Fitting a nanobody to a helical face of the Spo0A C-terminal domain-containing protein

A protein surface built from helices poses a mixed chemical problem: a binder has to cover exposed hydrophobic side chains closely while leaving the neighbouring amides, charges and backbone groups with either a partner or access to water. The surface here belonged to a sporulation initiation factor Spo0A C-terminal domain-containing protein from Bacillota, and the binder was a nanobody of 122 residues. All structures and outcomes below were computed from a model of the interface, and none was measured.

Target sequence: MDTAKAKKALKKLAKQKGISERAVRQEIEIAIQEAMKSPDPQAQAFWKSIPHKGEQPTPEEVITYIADMVKE

Starting nanobody: QVQLVESGGGVVQAGGSLRLSCAASGSTDRILRVAWYRQAPGNVRRLVAAIVPAVGFTNYEDSVRGRFTISRDNAENTVSLQMNSLKPEDTAIYYCNVKRLGSSGGRVEDSWGQGTQVTVSS

Here is the predicted structure of the unmutated complex.
Amino acid sequence: MDTAKAKKALKKLAKQKGISERAVRQEIEIAIQEAMKSPDPQAQAFWKSIPHKGEQPTPEEVITYIADMVKE
Amino acid sequence: QVQLVESGGGVVQAGGSLRLSCAASGSTDRILRVAWYRQAPGNVRRLVAAIVPAVGFTNYEDSVRGRFTISRDNAENTVSLQMNSLKPEDTAIYYCNVKRLGSSGGRVEDSWGQGTQVTVSS
Repeated sequence: MDTAKAKKALKKLAKQKGISERAVRQEIEIAIQEAMKSPDPQAQAFWKSIPHKGEQPTPEEVITYIADMVKE
Repeated sequence: QVQLVESGGGVVQAGGSLRLSCAASGSTDRILRVAWYRQAPGNVRRLVAAIVPAVGFTNYEDSVRGRFTISRDNAENTVSLQMNSLKPEDTAIYYCNVKRLGSSGGRVEDSWGQGTQVTVSS
């Protein structure tokens, strides 16, 4: 995982939302938990598609994945 | 399989607005990312805006930031691109692109629409 990519993406999203990087990180953690509980197929597909080492993706893994997905 | 149909293109004066829509049909339950690309004559196709529906994260090309807004209507399986303060350099064919997680094997699949022409006159 490229830590610089994750940090850049986090900073960009924080600026876009007008909140701190810590708050963005917390929002992502909550979003992961909500997606894991949701019966919505799109939420389940997104969660399943994220490469991760542990039982679930870390915020850094999620942020990196999202950044890569929107760049092309 | 996902089928994509773009609409909303047309001719508009500089400073005007257009709203593009991308309607998805077929196997739409595993969509990971929706994006708009554009291709001006003599140029390569380039990303304009993207959204990750599961988390609502968006990204924009620098030249359109603050003028264009990508949004999603989950109920209608549509993604829209609101284009404000249009400039002649925004003239291009705009394409909708979807990345979808395949049902078995977990492979990410790309689908493309046919494109819709946007022409901005000065």

Residues are numbered sequentially along each chain, without an antibody numbering scheme. At the start, the nanobody's CDR1 lay against target Pro41, Gln42, Ala45, Phe46, Ser49 and Met69. CDR2 covered target Leu13, Phe46, Ile66 and Val70, and CDR3 reached target Ala45 and Ser49. Every replacement was made in the nanobody, and each step was compared with the reference, meaning the best design up to that point.

Step 1 combined Ile31Leu in CDR1 with Ala54Leu in CDR2, and predicted affinity was lower. Ile31 had only grazed target Gln42, while Ala54 had rested against target Phe46. The variant could not be placed reliably, so its contacts were unknown. Leucine may have been too bulky for a spot where a methyl group met an aromatic ring, but either replacement could have been responsible. Neither was kept.

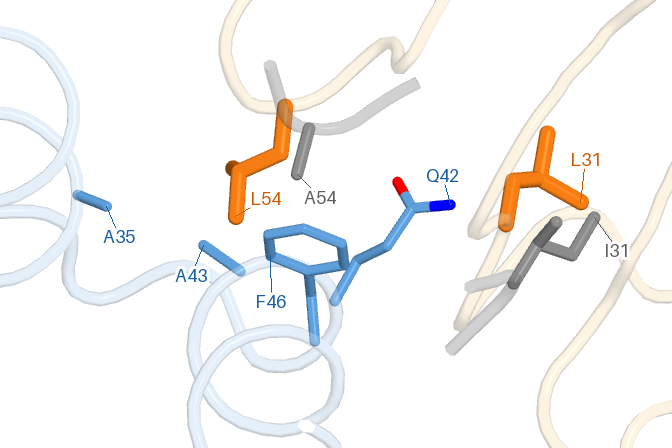
Ala54Leu and Ile31Leu near target Gln42, Ala43 and Phe46, with old side chains in gray, new ones in orange and target residues in blue. Each close-up shows one of several predicted models, with close polar atoms joined by dashes; only those that persist from model to model count as bonds in the text.

Step 2, Thr28Asn in CDR1, left computed binding about the same. Threonine had hydrogen-bonded to target Gln42 through its backbone, whereas asparagine only brushed that residue. The bond apparently contributed little, and the starting design remained the reference.

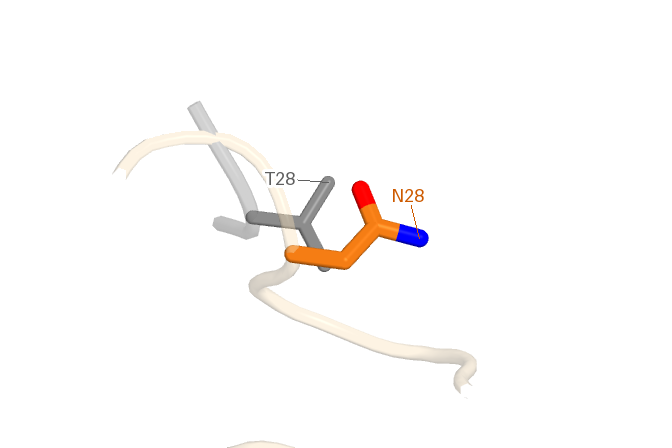
Thr28Asn, with no target residue close enough to be drawn.

Step 3 paired Phe57Val in CDR2 with Ser103Glu in CDR3, and the modelled interaction got stronger. Phe57 had lain against target Leu13 and Ile66, and the smaller valine retained only Ile66. Position 103 had no steady target contact in either form. A compact hydrophobic side chain may have let CDR2 settle more comfortably, although this step alone could not separate the replacements. Both entered the reference.

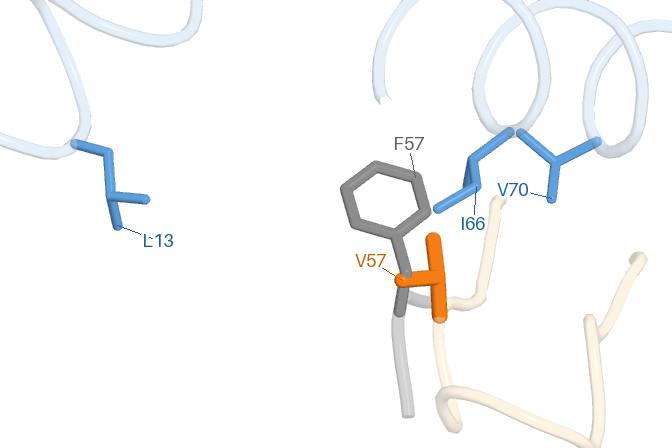
Phe57Val beside target Leu13, Ile66 and Val70.

With Lys99Gly and Leu101Tyr, both in CDR3, step 4 sent computed binding sharply down. Lys99 had formed a salt bridge with target Glu72, and Leu101 had covered target Ala45 and Ser49. No dependable pose emerged for the variant. Losing the charge pair, loosening the loop with glycine and pressing a large ring against the helix were all plausible causes. The pair was discarded.

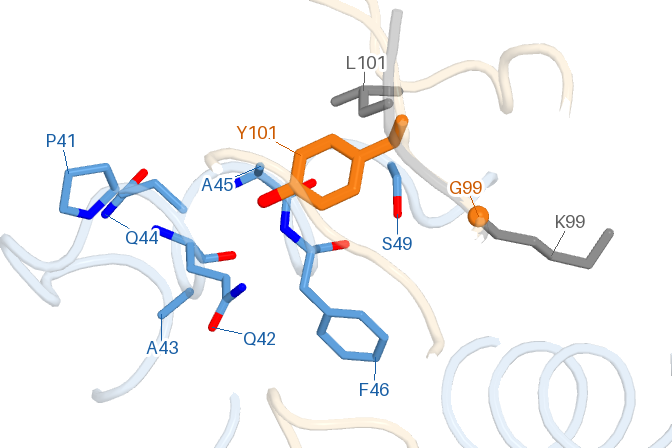
Leu101Tyr and Lys99Gly laid onto the earlier design's pose, with target residues including Gln42, Ala45, Phe46 and Ser49.

Gly105Ser in CDR3, step 5, was predicted to be harmless. Neither residue made steady contact with the target, so the added hydroxyl had no evident partner there. The reference kept glycine.

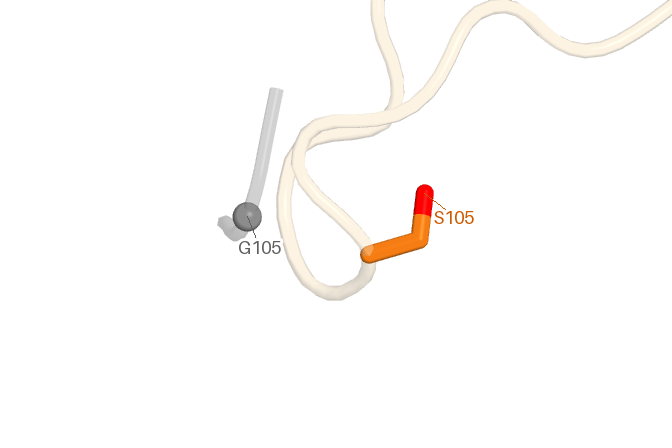
Gly105Ser, with the old binder laid onto the new pose and no target residue near enough to show.

Step 6 tried Thr28Ala, and predicted affinity was essentially unchanged. In this reference, threonine made only glancing contact with target Gln42, and alanine did likewise. The threonine hydroxyl thus seemed dispensable, but the replacement was not carried forward.

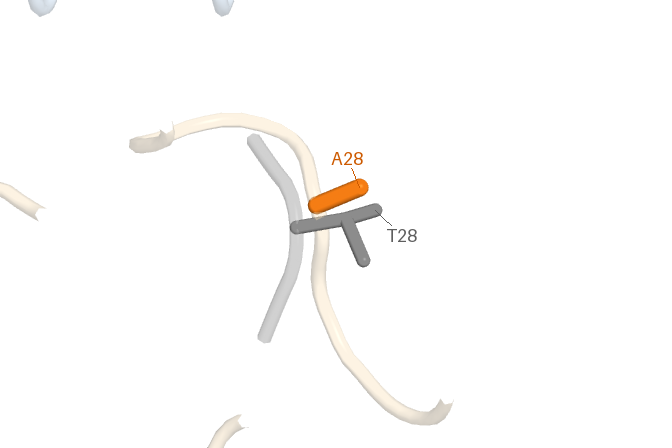
Thr28Ala, with the old binder laid onto the new pose and no target residue within drawing range.

In step 7, Arg33Met in CDR1 made the modelled interaction much weaker. Arginine had both leaned on target Met69 and hydrogen-bonded to its backbone, near the end of a helix. The variant had no trustworthy placement. Methionine can mimic the greasy stem of arginine but has neither its charge nor its hydrogen-bond donors, which suggested that the polar head mattered here. Arg33 stayed.

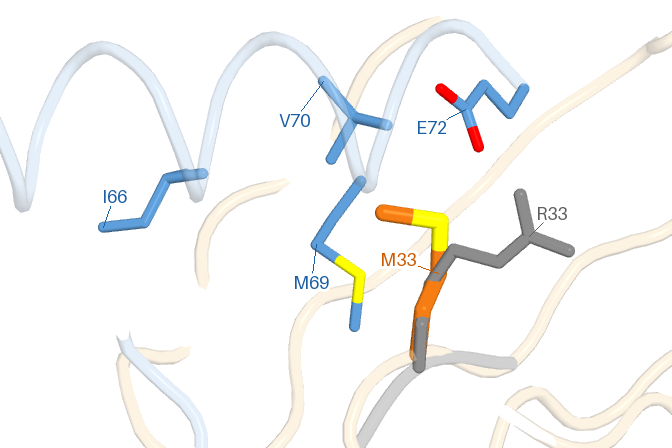
Arg33Met laid onto the earlier design's pose, near target Ile66, Met69, Val70 and Glu72.

Step 8, Val55Thr in CDR2, was predicted to be harmful. Valine had touched target Ile66, and threonine touched both Ile66 and Phe46. Elsewhere, nanobody Asp29 lost its contact with target Pro41, and nanobody Arg72 lost its hydrogen bond to target Gln42. Threonine has nearly the shape of valine, so the likely cost was a hydroxyl placed among hydrophobic groups, perhaps with a small shift of the binder. Valine was retained.

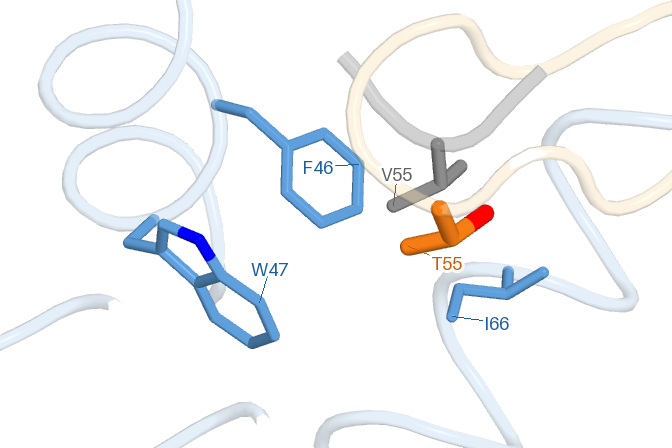
Val55Thr among target Phe46, Trp47 and Ile66.

Step 9 introduced Val34Tyr in CDR1, and computed binding went up. Valine had made no steady contact, but the longer tyrosine reached target Gln42 and hydrogen-bonded to it. Nanobody framework residue Asn77 gained a hydrogen bond to the same glutamine. An amide can both donate and accept hydrogen bonds, and satisfying it more fully probably explained the gain. Tyr34 joined the reference.

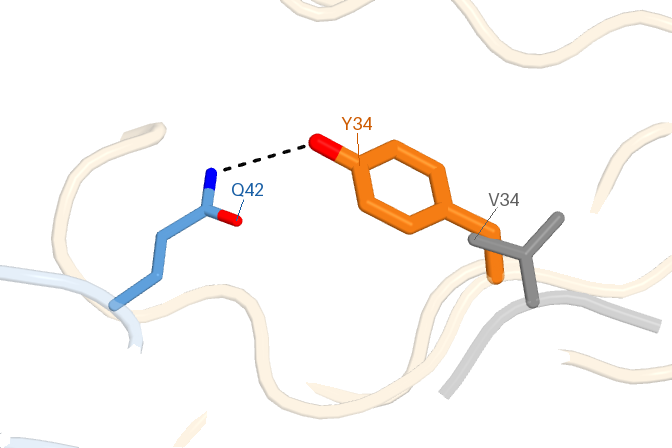
Val34Tyr and target Gln42.

After Arg30Tyr in CDR1, step 10, predicted affinity was lower. Arginine had rested on target Ala45, though close to the like charge of target Lys48. Tyrosine removed that possible repulsion but scarcely reached Ala45, and the backbone-to-backbone hydrogen bond between nanobody Asp29 and target Gln42 disappeared. Disturbing the loop seemed to cost more than relieving the charge repaid, so arginine remained.

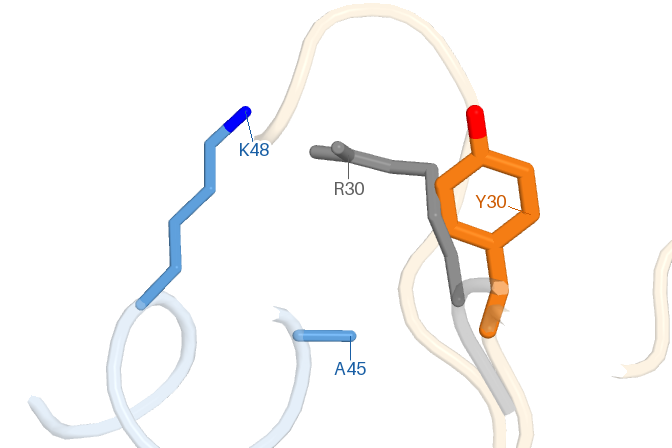
Arg30Tyr beside target Ala45 and Lys48.

Step 11 combined Thr28Ile with Ser104Arg in CDR3, and the modelled interaction held steady. Position 28 made a backbone hydrogen bond to target Gln42 with either side chain, and position 104 had no steady contact before or after. This fitted the earlier tolerance at position 28. Neither replacement was adopted.

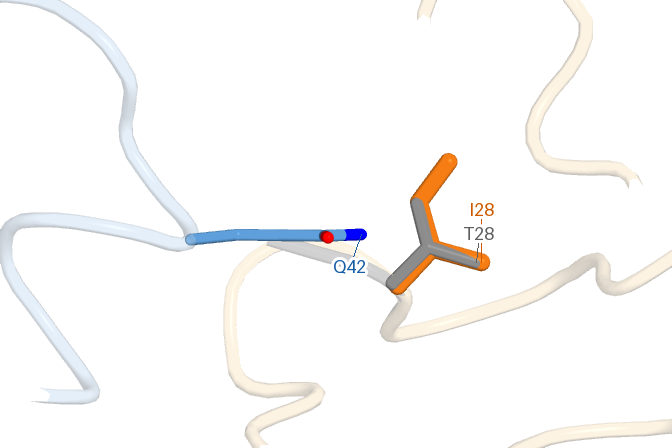
Thr28Ile next to target Gln42.

Arg33Pro and Tyr34Gly, made together in step 12, were predicted to be very harmful. They removed the side chains that had bonded to the target's Met69 backbone and to Gln42, respectively, and the model found no convincing arrangement of the complex. A rigid proline beside a flexible glycine could also have distorted CDR1. The shares of blame were unknown, and the reference stood.

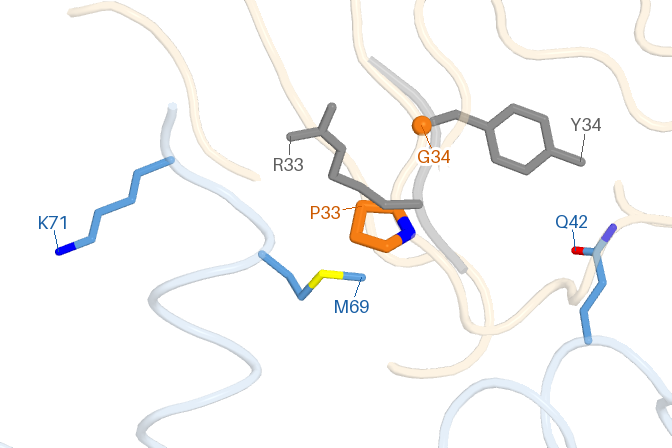
Arg33Pro and Tyr34Gly laid onto the earlier design's pose, with target Gln42, Met69 and Lys71.

Step 13 made Leu32Ile in CDR1, and predicted affinity was higher. Leucine had contacted target Ala45, Phe46, Ser49 and Met69, and isoleucine kept all but Ser49. Since these side chains are isomers, shape was the likely cause: branching nearer the backbone may have suited the hydrophobic patch or steadied the loop. The contacts alone did not settle it. Ile32 was carried forward.

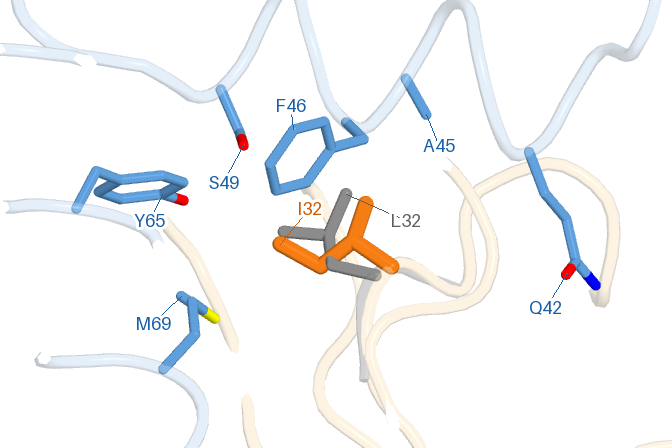
Leu32Ile with target Ala45, Phe46, Ser49, Tyr65 and Met69.

In step 14, Asp29Gln together with Tyr34Asn brought computed binding down. Gln29 preserved the contact with target Pro41 and the backbone bond to target Gln42, whereas Asn34 no longer engaged the target. Asparagine was probably too short to stand in for tyrosine, as valine had been, though an effect of the lost charge at position 29 could not be excluded. Both were dropped.

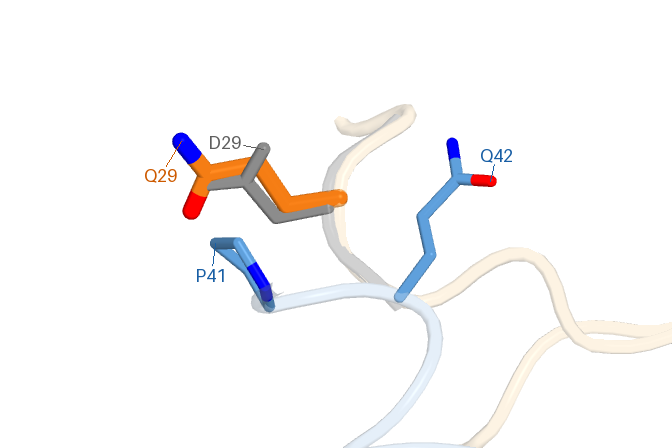
Asp29Gln beside target Pro41 and Gln42.

Step 15, Asn59Asp in CDR2, weakened the modelled interaction. Asparagine had lain against target Val70 and hydrogen-bonded to its backbone. Aspartate still touched Val70 but traded that bond for a salt bridge with target Lys12 and a hydrogen bond to target Gln16, while nanobody Val57 lost contact with Val70. A carboxylate cannot donate a hydrogen bond, and its new partners may have drawn the loop away from the helix. The reference kept Asn59.

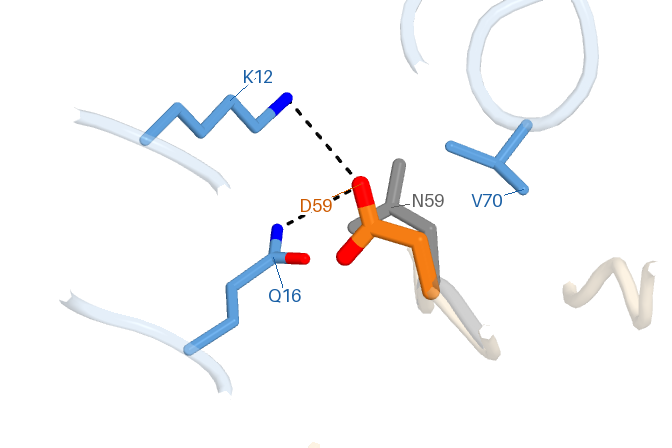
Asn59Asp with target Lys12, Gln16 and Val70, the old binder laid onto the new pose.

Step 16 was the reversal Val57Phe, and predicted affinity was lower. Valine by then contacted target Ile66 and Val70, while phenylalanine met only Ile66. This isolated one of the replacements from step 3 and supported the idea that the smaller side chain fitted better here. Valine stayed.

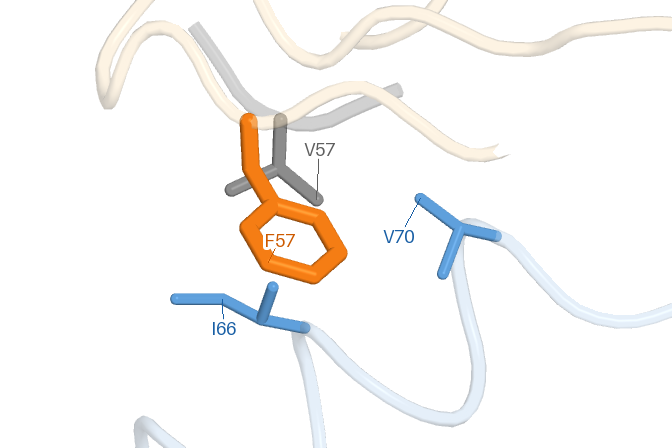
Val57Phe beside target Ile66 and Val70.

Ser104Arg and Asp110Ala in CDR3, step 17, were together predicted to be helpful. Neither position contacted the target steadily, before or after. Elsewhere, nanobody Val52 gained contact with target Met69, while nanobody Arg30 and Val57 lost theirs with target Ala45 and Val70, respectively. These shifts did not clearly explain the gain, which might have come from loop shape or a more positive net charge. Ser104Arg had brought no benefit alongside Thr28Ile, but Asp110Ala was never tried alone. Both entered the reference.

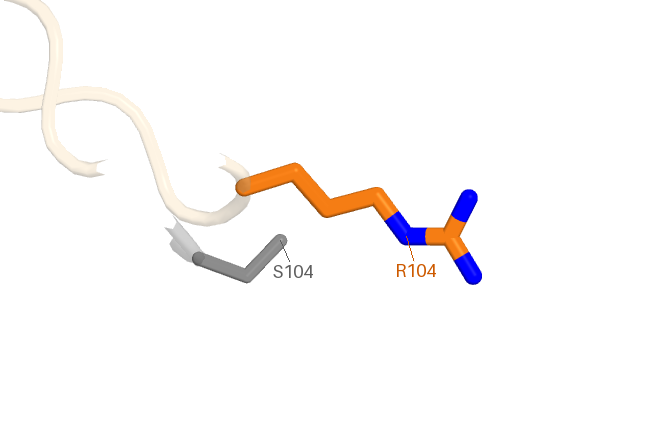
Ser104Arg, with no target residue close enough to appear.

Step 18, the reversal Ile32Leu, drove computed binding far down. Leucine regained target Ser49 and kept Ala45, Phe46 and Met69, but nanobody Val55 lost its contact with target Phe46. As in step 13, touching more of the target did not mean fitting it better, and the shape at position 32 may have affected how CDR2 met the same aromatic ring. Isoleucine was retained.

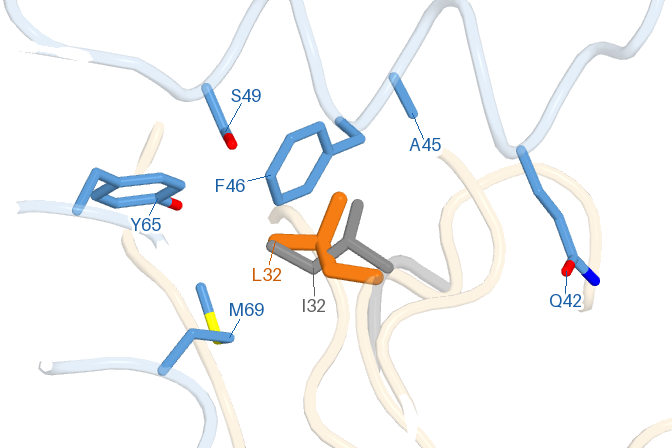
Ile32Leu with target Ala45, Phe46, Ser49, Tyr65 and Met69.

The best design overall was the one from step 17, carrying Leu32Ile, Val34Tyr, Phe57Val, Ser103Glu, Ser104Arg and Asp110Ala. Its predicted affinity was far higher than that of the starting nanobody, and its interface was modelled with confidence.

Final nanobody: QVQLVESGGGVVQAGGSLRLSCAASGSTDRIIRYAWYRQAPGNVRRLVAAIVPAVGVTNYEDSVRGRFTISRDNAENTVSLQMNSLKPEDTAIYYCNVKRLGERGGRVEASWGQGTQVTVSS

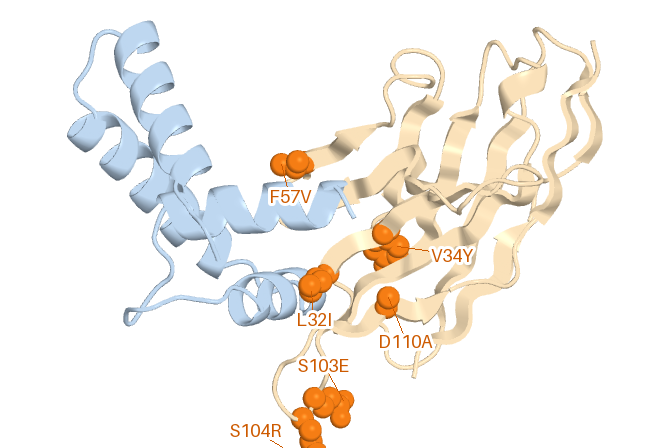
The whole final complex, with the target in pale blue, the nanobody in pale orange and side chains that differ from the start as orange spheres.

Taken together, the predictions favored compact hydrophobic side chains over the target's Phe46, Ile66, Met69 and Val70. On the nanobody, that meant isoleucine at 32 and valine at 55 and 57, accompanied by Ala50, Val52 and Ala54. Around this core they favored well-placed hydrogen bonds: nanobody Arg33 and Asn59 to the target backbone at Met69 and Val70, and Tyr34, long enough to reach target Gln42. They also supported keeping nanobody Arg30, as well as Lys99 and Leu101, which were tested only as a pair. Positions 28 and 105 tolerated what was tried. The changes they argued against were leucine at 32, a hydroxyl at 55, an aromatic ring at 30 or 57, and the loss of a hydrogen-bond donor at 33 or 59, even when, at 59, a new salt bridge came in exchange.